Mutations in a minibinder against a bacterial DUF1488 domain-containing protein

Target sequence: MSNVLIEGRFVVCAACRYGDLIVCGARHYDMVMHSQLRQIREDKLFDFEAVGRAEQGFIDQFGVFMSREEAFKVAKAAGQLNVRRLKTPHPDSTELFSEDLY

Starting binder sequence: MDYSELSPRQRELVDEFEEAKRELAEIKREAEERGDDGFDRAKERFLDKTIKKFGKKAKDPKDLELLDEFLEFIYRNFGR

A model of the two together, with the target as the first chain:
């Protein structure tokens, strides 16, 4: 079975990566992500320093984390950019934000 | 608010979060004055920078409580 990971990928949802842990939500800093962070914070084994290196990005349909820059390329190739919200900014805009999707 | 019970570092974090709240309110007001529908994108960009600054200073679990309070405020006052 062919596995062309770049071809046919789409952005599924917003995500933040705290070391090895990924939390997901509809948008960055929404209440879904917030509730997950609260639960993780109560875990005695949570690596606190991972919060200092938190990465904002997205996941694809395979659960693979992407930076905002990688996600922009994927969303653009998949036709996911919401033209009503994506203003025509500078031509060199290369980072995806969750409002660019919906 | 237990500001007097915080360490100097934690007070600095609170002060930075309070400043961030004021800056975000200004960004929102400016967007509303222009009739600009780009506030949500500007908010995400601003919060990315704010959280990154927090991460450079954070040292212990109490700091996460300060972040949690900040994000809840943002959700209630600027959120979706």
């Amino acid at each position: 079975m062919s596995n062309v990971l770049i071809e046919g990928r789409f952005v599924v949802c917003a995500a933040c990566r705290y070391g090895d842990l990924i939390v997901c939500g509809a948008r960055h800093y929404d209440m879904v992500m917030h509730s997950q962070l609260r639960q993780i914070r109560e875990d005695k084994l949570f690596d606190f320093e991972a919060v200092g290196r938190a990465e904002q990005g997205f996941i694809d349909q395979f659960g693979v984390f992407m930076s905002r820059e990688e996600a922009f390329k994927v969303a653009k190739a998949a036709g996911q950019l919401n033209v009503r919200r994506l203003k025509t900014p500078h031509p060199d805009s290369t980072e995806l934000f969750s409002e660019d999707l919906y | 608010m237990d500001y007097s019970e915080l360490s100097p570092r934690q007070r600095e974090l609170v002060d930075e979060f309070e400043e961030a709240k004021r800056e975000l309110a200004e960004i929102k007001r400016e967007a509303e004055e222009r009739g600009d529908d780009g506030f949500d994108r500007a908010k995400e960009r601003f919060l990315d920078k704010t959280i990154k600054k927090f991460g450079k200073k954070a040292k212990d679990p109490k700091d996460l409580e300060l972040l949690d309070e900040f994000l809840e405020f943002i959700y209630r006052n600027f959120g979706r």

All structures and effects on binding described here are computed, not measured.

1. R41D/E72N is predicted to be strongly deleterious, and the starting design remains the parent. The parent's R41, on helix 2, forms a salt bridge with target D100 and lies against target F97, while its E72, on helix 3, touches target H34. The mutant cannot be placed reliably. Aspartate is probably repelled by target E99 and D100, although E72N may share the blame.

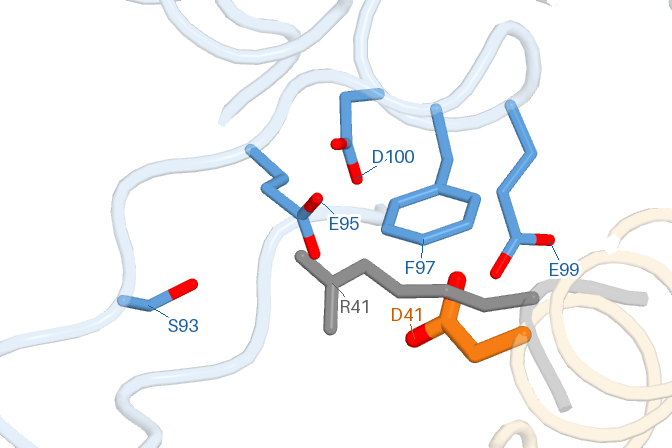
R41D overlaid on the parent's pose, with the old side chain gray, the new one orange, and target residues including F97, E99 and D100 blue. Throughout, dashed lines are the polar contacts of just the one model drawn; the description keeps to bonds found in a majority of the models.

2. With E44K/I51T, predicted affinity falls sharply, and the parent stays. Binder E44 on helix 2 pairs with target R68 and hydrogen-bonds to target H28 and S98; binder I51 rests on target Y29. No dependable binding mode emerges for the mutant. Lysine facing an arginine is a plausible cause, but threonine also offers the tyrosine less hydrophobic surface.

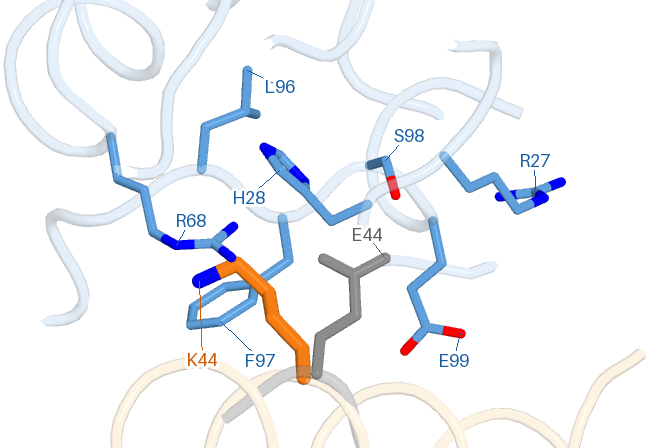
E44K overlaid on the parent's pose, near target H28, R68 and S98.

3. D37E/D68I is predicted to be beneficial and becomes the parent. In a binder loop, the longer E37 reaches a hydrogen bond with target T88. On helix 3, binder D68 gives up salt bridges to target R38 and R41 and hydrogen bonding to target H34, and isoleucine nestles against the same residues. Their ring and aliphatic stems apparently accept a nonpolar partner.

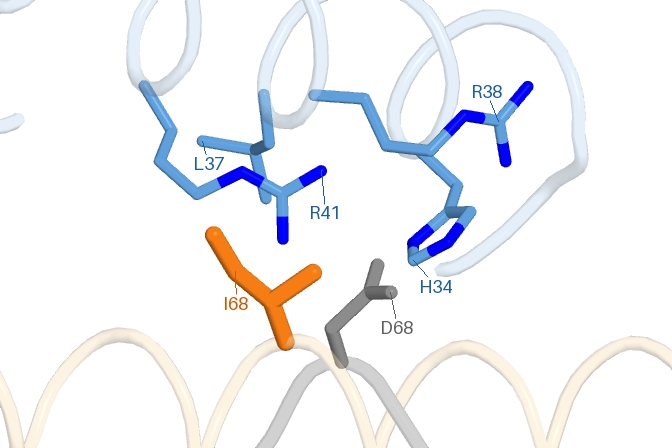
D68I among target H34, L37, R38 and R41.

4. R41K/R45K lowers predicted affinity and is not kept. Both lysines still touch target F97, and binder K41 retains the salt bridge to target D100. However, it loses the parent's hydrogen bond to target H90 and sits near the positive target R85. Charge alone seems not to replace arginine's broad, flat head at one or both positions.

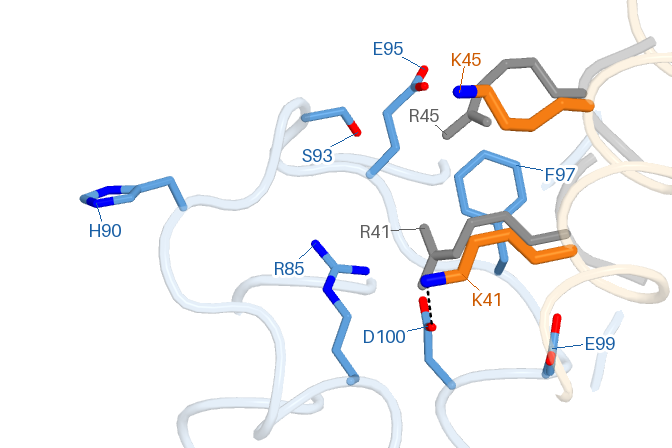
R41K/R45K with target R85, H90, F97 and D100.

5. L64F raises predicted affinity and is carried forward. The parent's leucine on helix 3 touches only target F46, whereas phenylalanine also reaches target R41 and V51. The larger ring probably covers this mostly hydrophobic patch better, outweighing losses elsewhere that include the hydrogen bond from binder R41 to target H90.

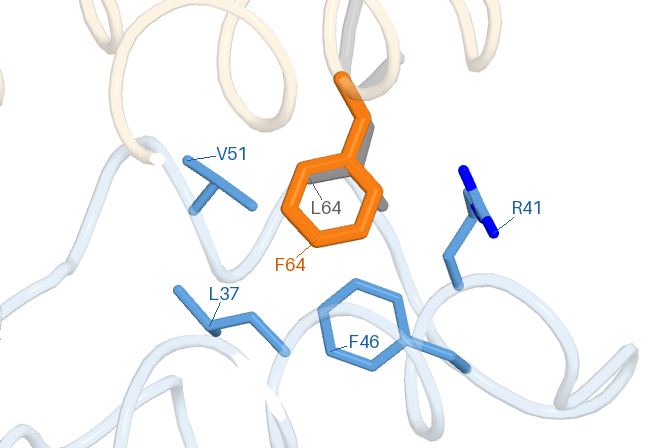
L64F beside target L37, R41, F46 and V51.

6. For D40M/A58I, predicted affinity rises, giving a new parent. Methionine forgoes a salt bridge with target R27 but stays against target E99 without the clash of negative charges. Binder I58, in a loop, meets target F48 and V51, where alanine has no lasting contact, and binder G55 gains a backbone hydrogen bond with target G52. Relief of repulsion, added hydrophobic contact or both could account for the gain.

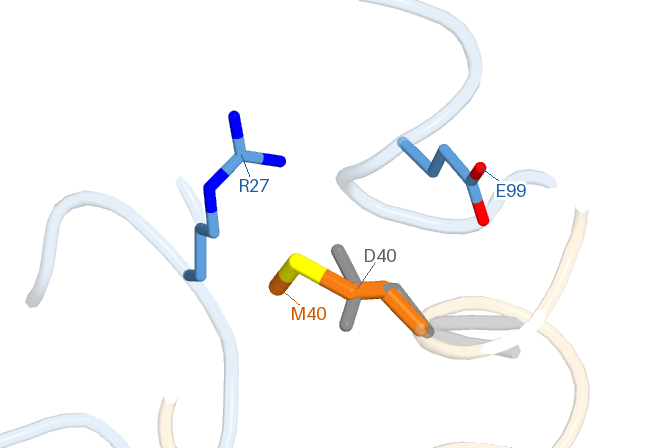
D40M with target R27 and E99.

7. F64Y/L71W is predicted to be highly deleterious and is discarded. The parent's F64 sits among target I40, R41, F46, F48 and V51, while its L71 only grazes target Y29, H34 and L37. The mutant's placement is too uncertain to read contacts from. A hydroxyl may be costly to bury in the first patch, or tryptophan too bulky for the second.

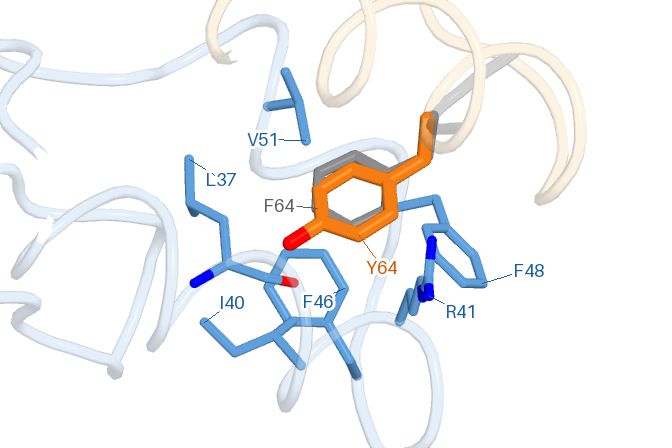
F64Y overlaid on the parent's pose, among target I40, F46, F48 and V51.

8. R45M/E72K brings a steep fall in predicted affinity, so the parent stands. Binder R45 lies on target F97 and binder E72 on target H34, but the mutant has no trustworthy modelled complex. Lysine would put positive charge near target R38, a possible penalty that cannot be separated from the loss of the binder's arginine.

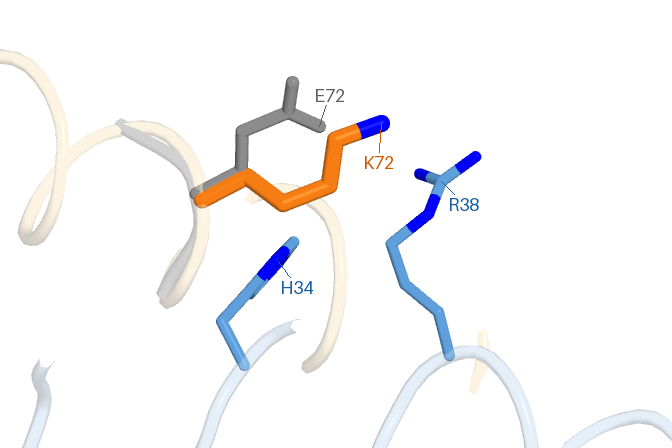
E72K overlaid on the parent's pose, beside target H34 and R38.

9. E37D is predicted to be neutral, and the parent keeps E37. The shorter side chain loses a hydrogen bond to the backbone of target K87 and only brushes target R85. This loop contact therefore seems dispensable, which suggests that D68I supplies most of the gain in design 3.

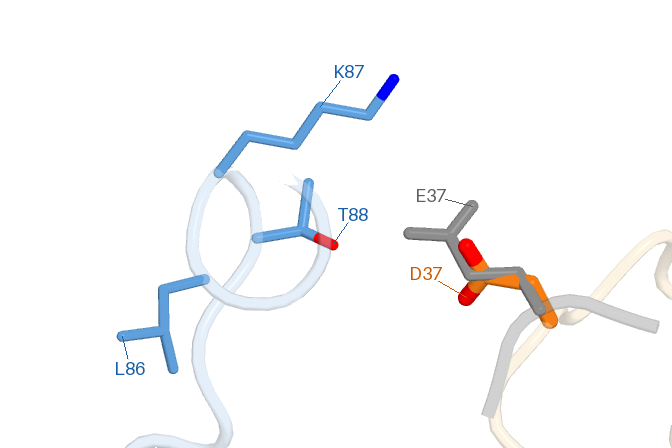
E37D near target L86, K87 and T88.

10. K62E/L71F is predicted to be beneficial, and both mutations are carried forward. Binder F71 settles against target Y29 and L37, which leucine scarcely reaches. Binder E62 hardly contacts target R41, though its charge may suit that neighbor. Binder K59 and P61 also gain contacts with target E49 and R41, respectively, while binder I51 leaves target Y29. Better filling by the ring is a likely contributor, but neither mutation is tested alone.

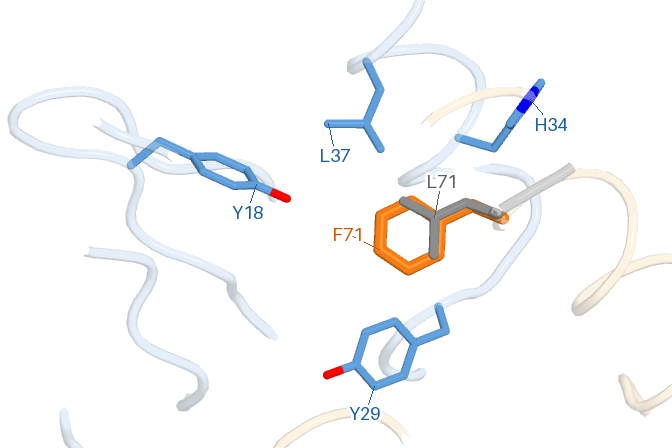
L71F with target Y18, Y29, H34 and L37.

11. E72Y leaves predicted affinity about level and is not adopted. Tyrosine trades the salt bridge to target R38 for contact with target D30 and M31, while staying on target H34. Binder E69 takes over the pairing with target R38, which may explain why the exchange costs little.

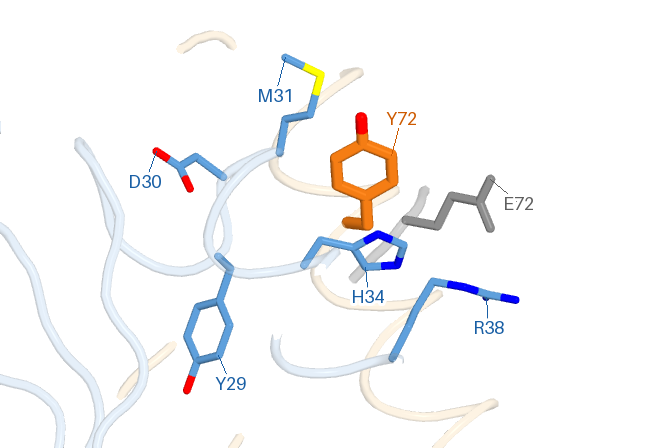
E72Y beside target D30, M31, H34 and R38.

12. With L47W/D60N, predicted affinity drops greatly, and the parent is retained. Binder W47 touches target Y29 as leucine does, and binder position 60 stays at the fringe of target F48. Elsewhere, hydrogen bonds from binder R41 to target S93 and from the binder P61 backbone to target R41 disappear. The contacts do not clearly explain so large a loss.

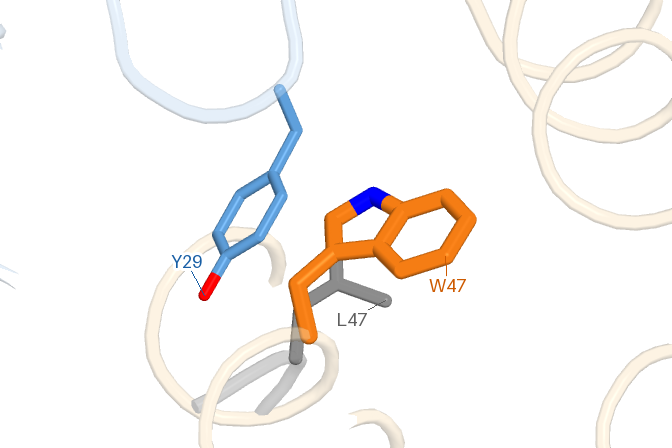
L47W against target Y29.

13. E44D is predicted to be neutral, leaving E44 in the parent. Aspartate loses the hydrogen bonds to target H28 and S98 but keeps the salt bridge with target R68 and contact with target F97. Read alongside design 2, this suggests that negative charge matters more here than reach.

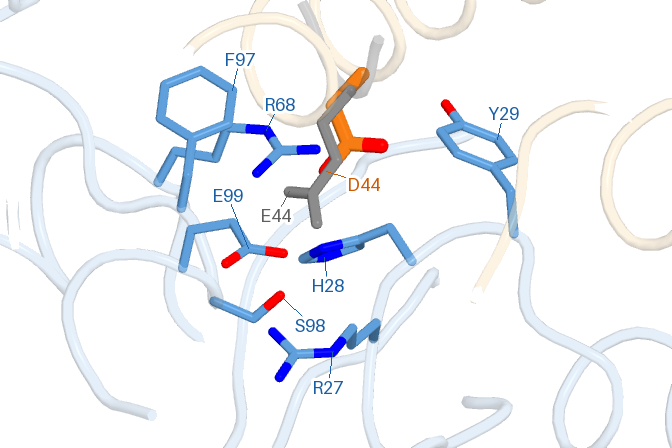
E44D with target H28, R68, F97 and S98.

14. E44G/F64Y sharply reduces predicted affinity and is dropped. The mutant yields no reliable arrangement on the target. Glycine removes the acid that pairs with target R68 and may loosen helix 2, while tyrosine brings a hydroxyl to the patch around target L37, I40 and F48. Both designs containing F64Y fare badly, but each carries another suspect mutation.

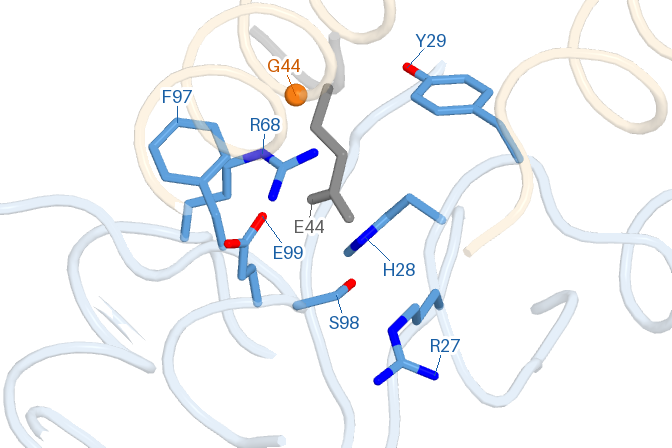
E44G overlaid on the parent's pose, near target H28, R68 and S98.

15. F64L is predicted to make little difference, and the parent keeps F64. Leucine holds on to target R41 and F48 but loses target L37, I40 and V51. The ring's advantage in design 5 thus appears to depend on context, perhaps because binder I58 and F71 now also cover target V51 and L37.

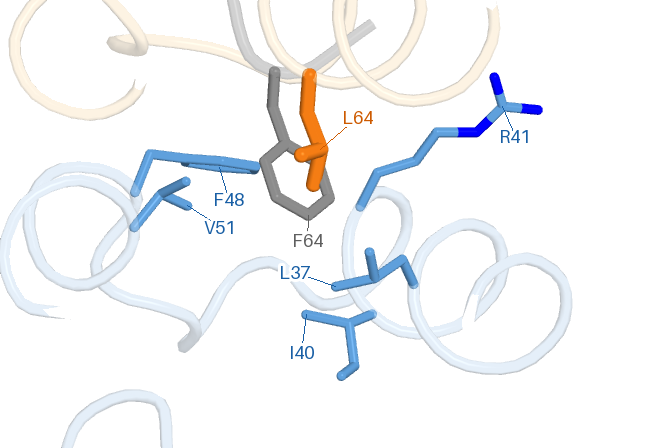
F64L among target L37, I40, R41, F48 and V51.

16. R41Q/P61E is predicted to be severely deleterious and is set aside. Binder Q41 touches only target T88, abandoning arginine's salt bridge to target D100 and its contacts with target H90, S93, F97 and E99. Binder E61 remains against target R41 and F48 but loses a backbone hydrogen bond. Given designs 1 and 4, the missing arginine is the likelier cause.

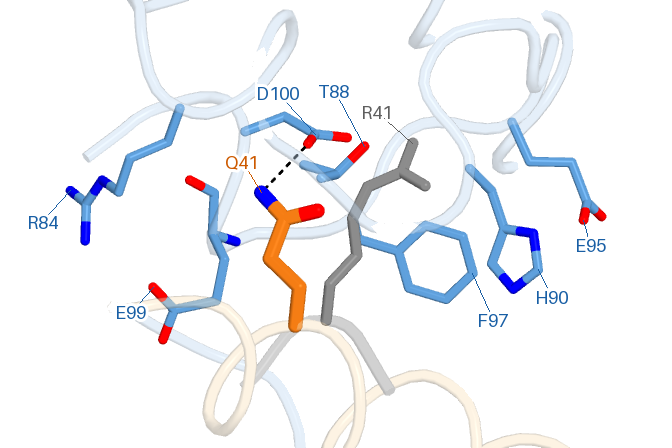
R41Q with target T88, H90, F97, E99 and D100.

The best overall is design 10, which carries D37E/D40M/A58I/K62E/L64F/D68I/L71F and is predicted to bind far better than the start, with a confidently modelled interface.

Final binder sequence: MDYSELSPRQRELVDEFEEAKRELAEIKREAEERGDEGFMRAKERFLDKTIKKFGKKIKDPEDFELLIEFFEFIYRNFGR

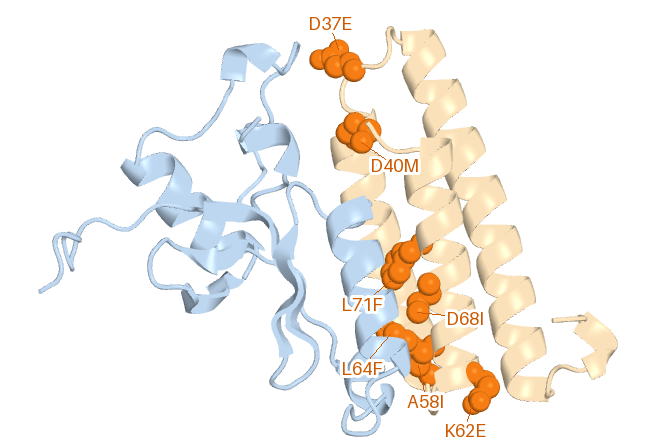
The final complex, with the target pale blue, the binder pale orange, and side chains that differ from the start as orange spheres.

The predictions favor a binder that matches the target's charges with helix 2 and offers hydrophobic side chains from helix 3. On helix 2, they favor arginine at 41, facing target D100 and F97, and an acid of either length at 44, facing target R68. Binder R45, L47 and D48 support this region against target F97, Y29 and R68, respectively, though their individual worth is untested. Uncharged methionine at binder 40 appears to suit target E99.

On helix 3 and the preceding loop, the favored residues are isoleucine at 58 against target V51, phenylalanine or leucine at 64 against target R41 and F48, isoleucine at 68 against target H34, L37 and R38, and phenylalanine at 71 against target Y29 and L37. There is latitude at binder 37, which accepts either acid, and at 72, which accepts glutamate or tyrosine.

The predictions argue against replacing binder R41 or R45, removing the acid at 44, or introducing tyrosine at 64, lysine at 72 or tryptophan at 47 or 71. Each of these cautions comes from paired mutations, so none is established alone.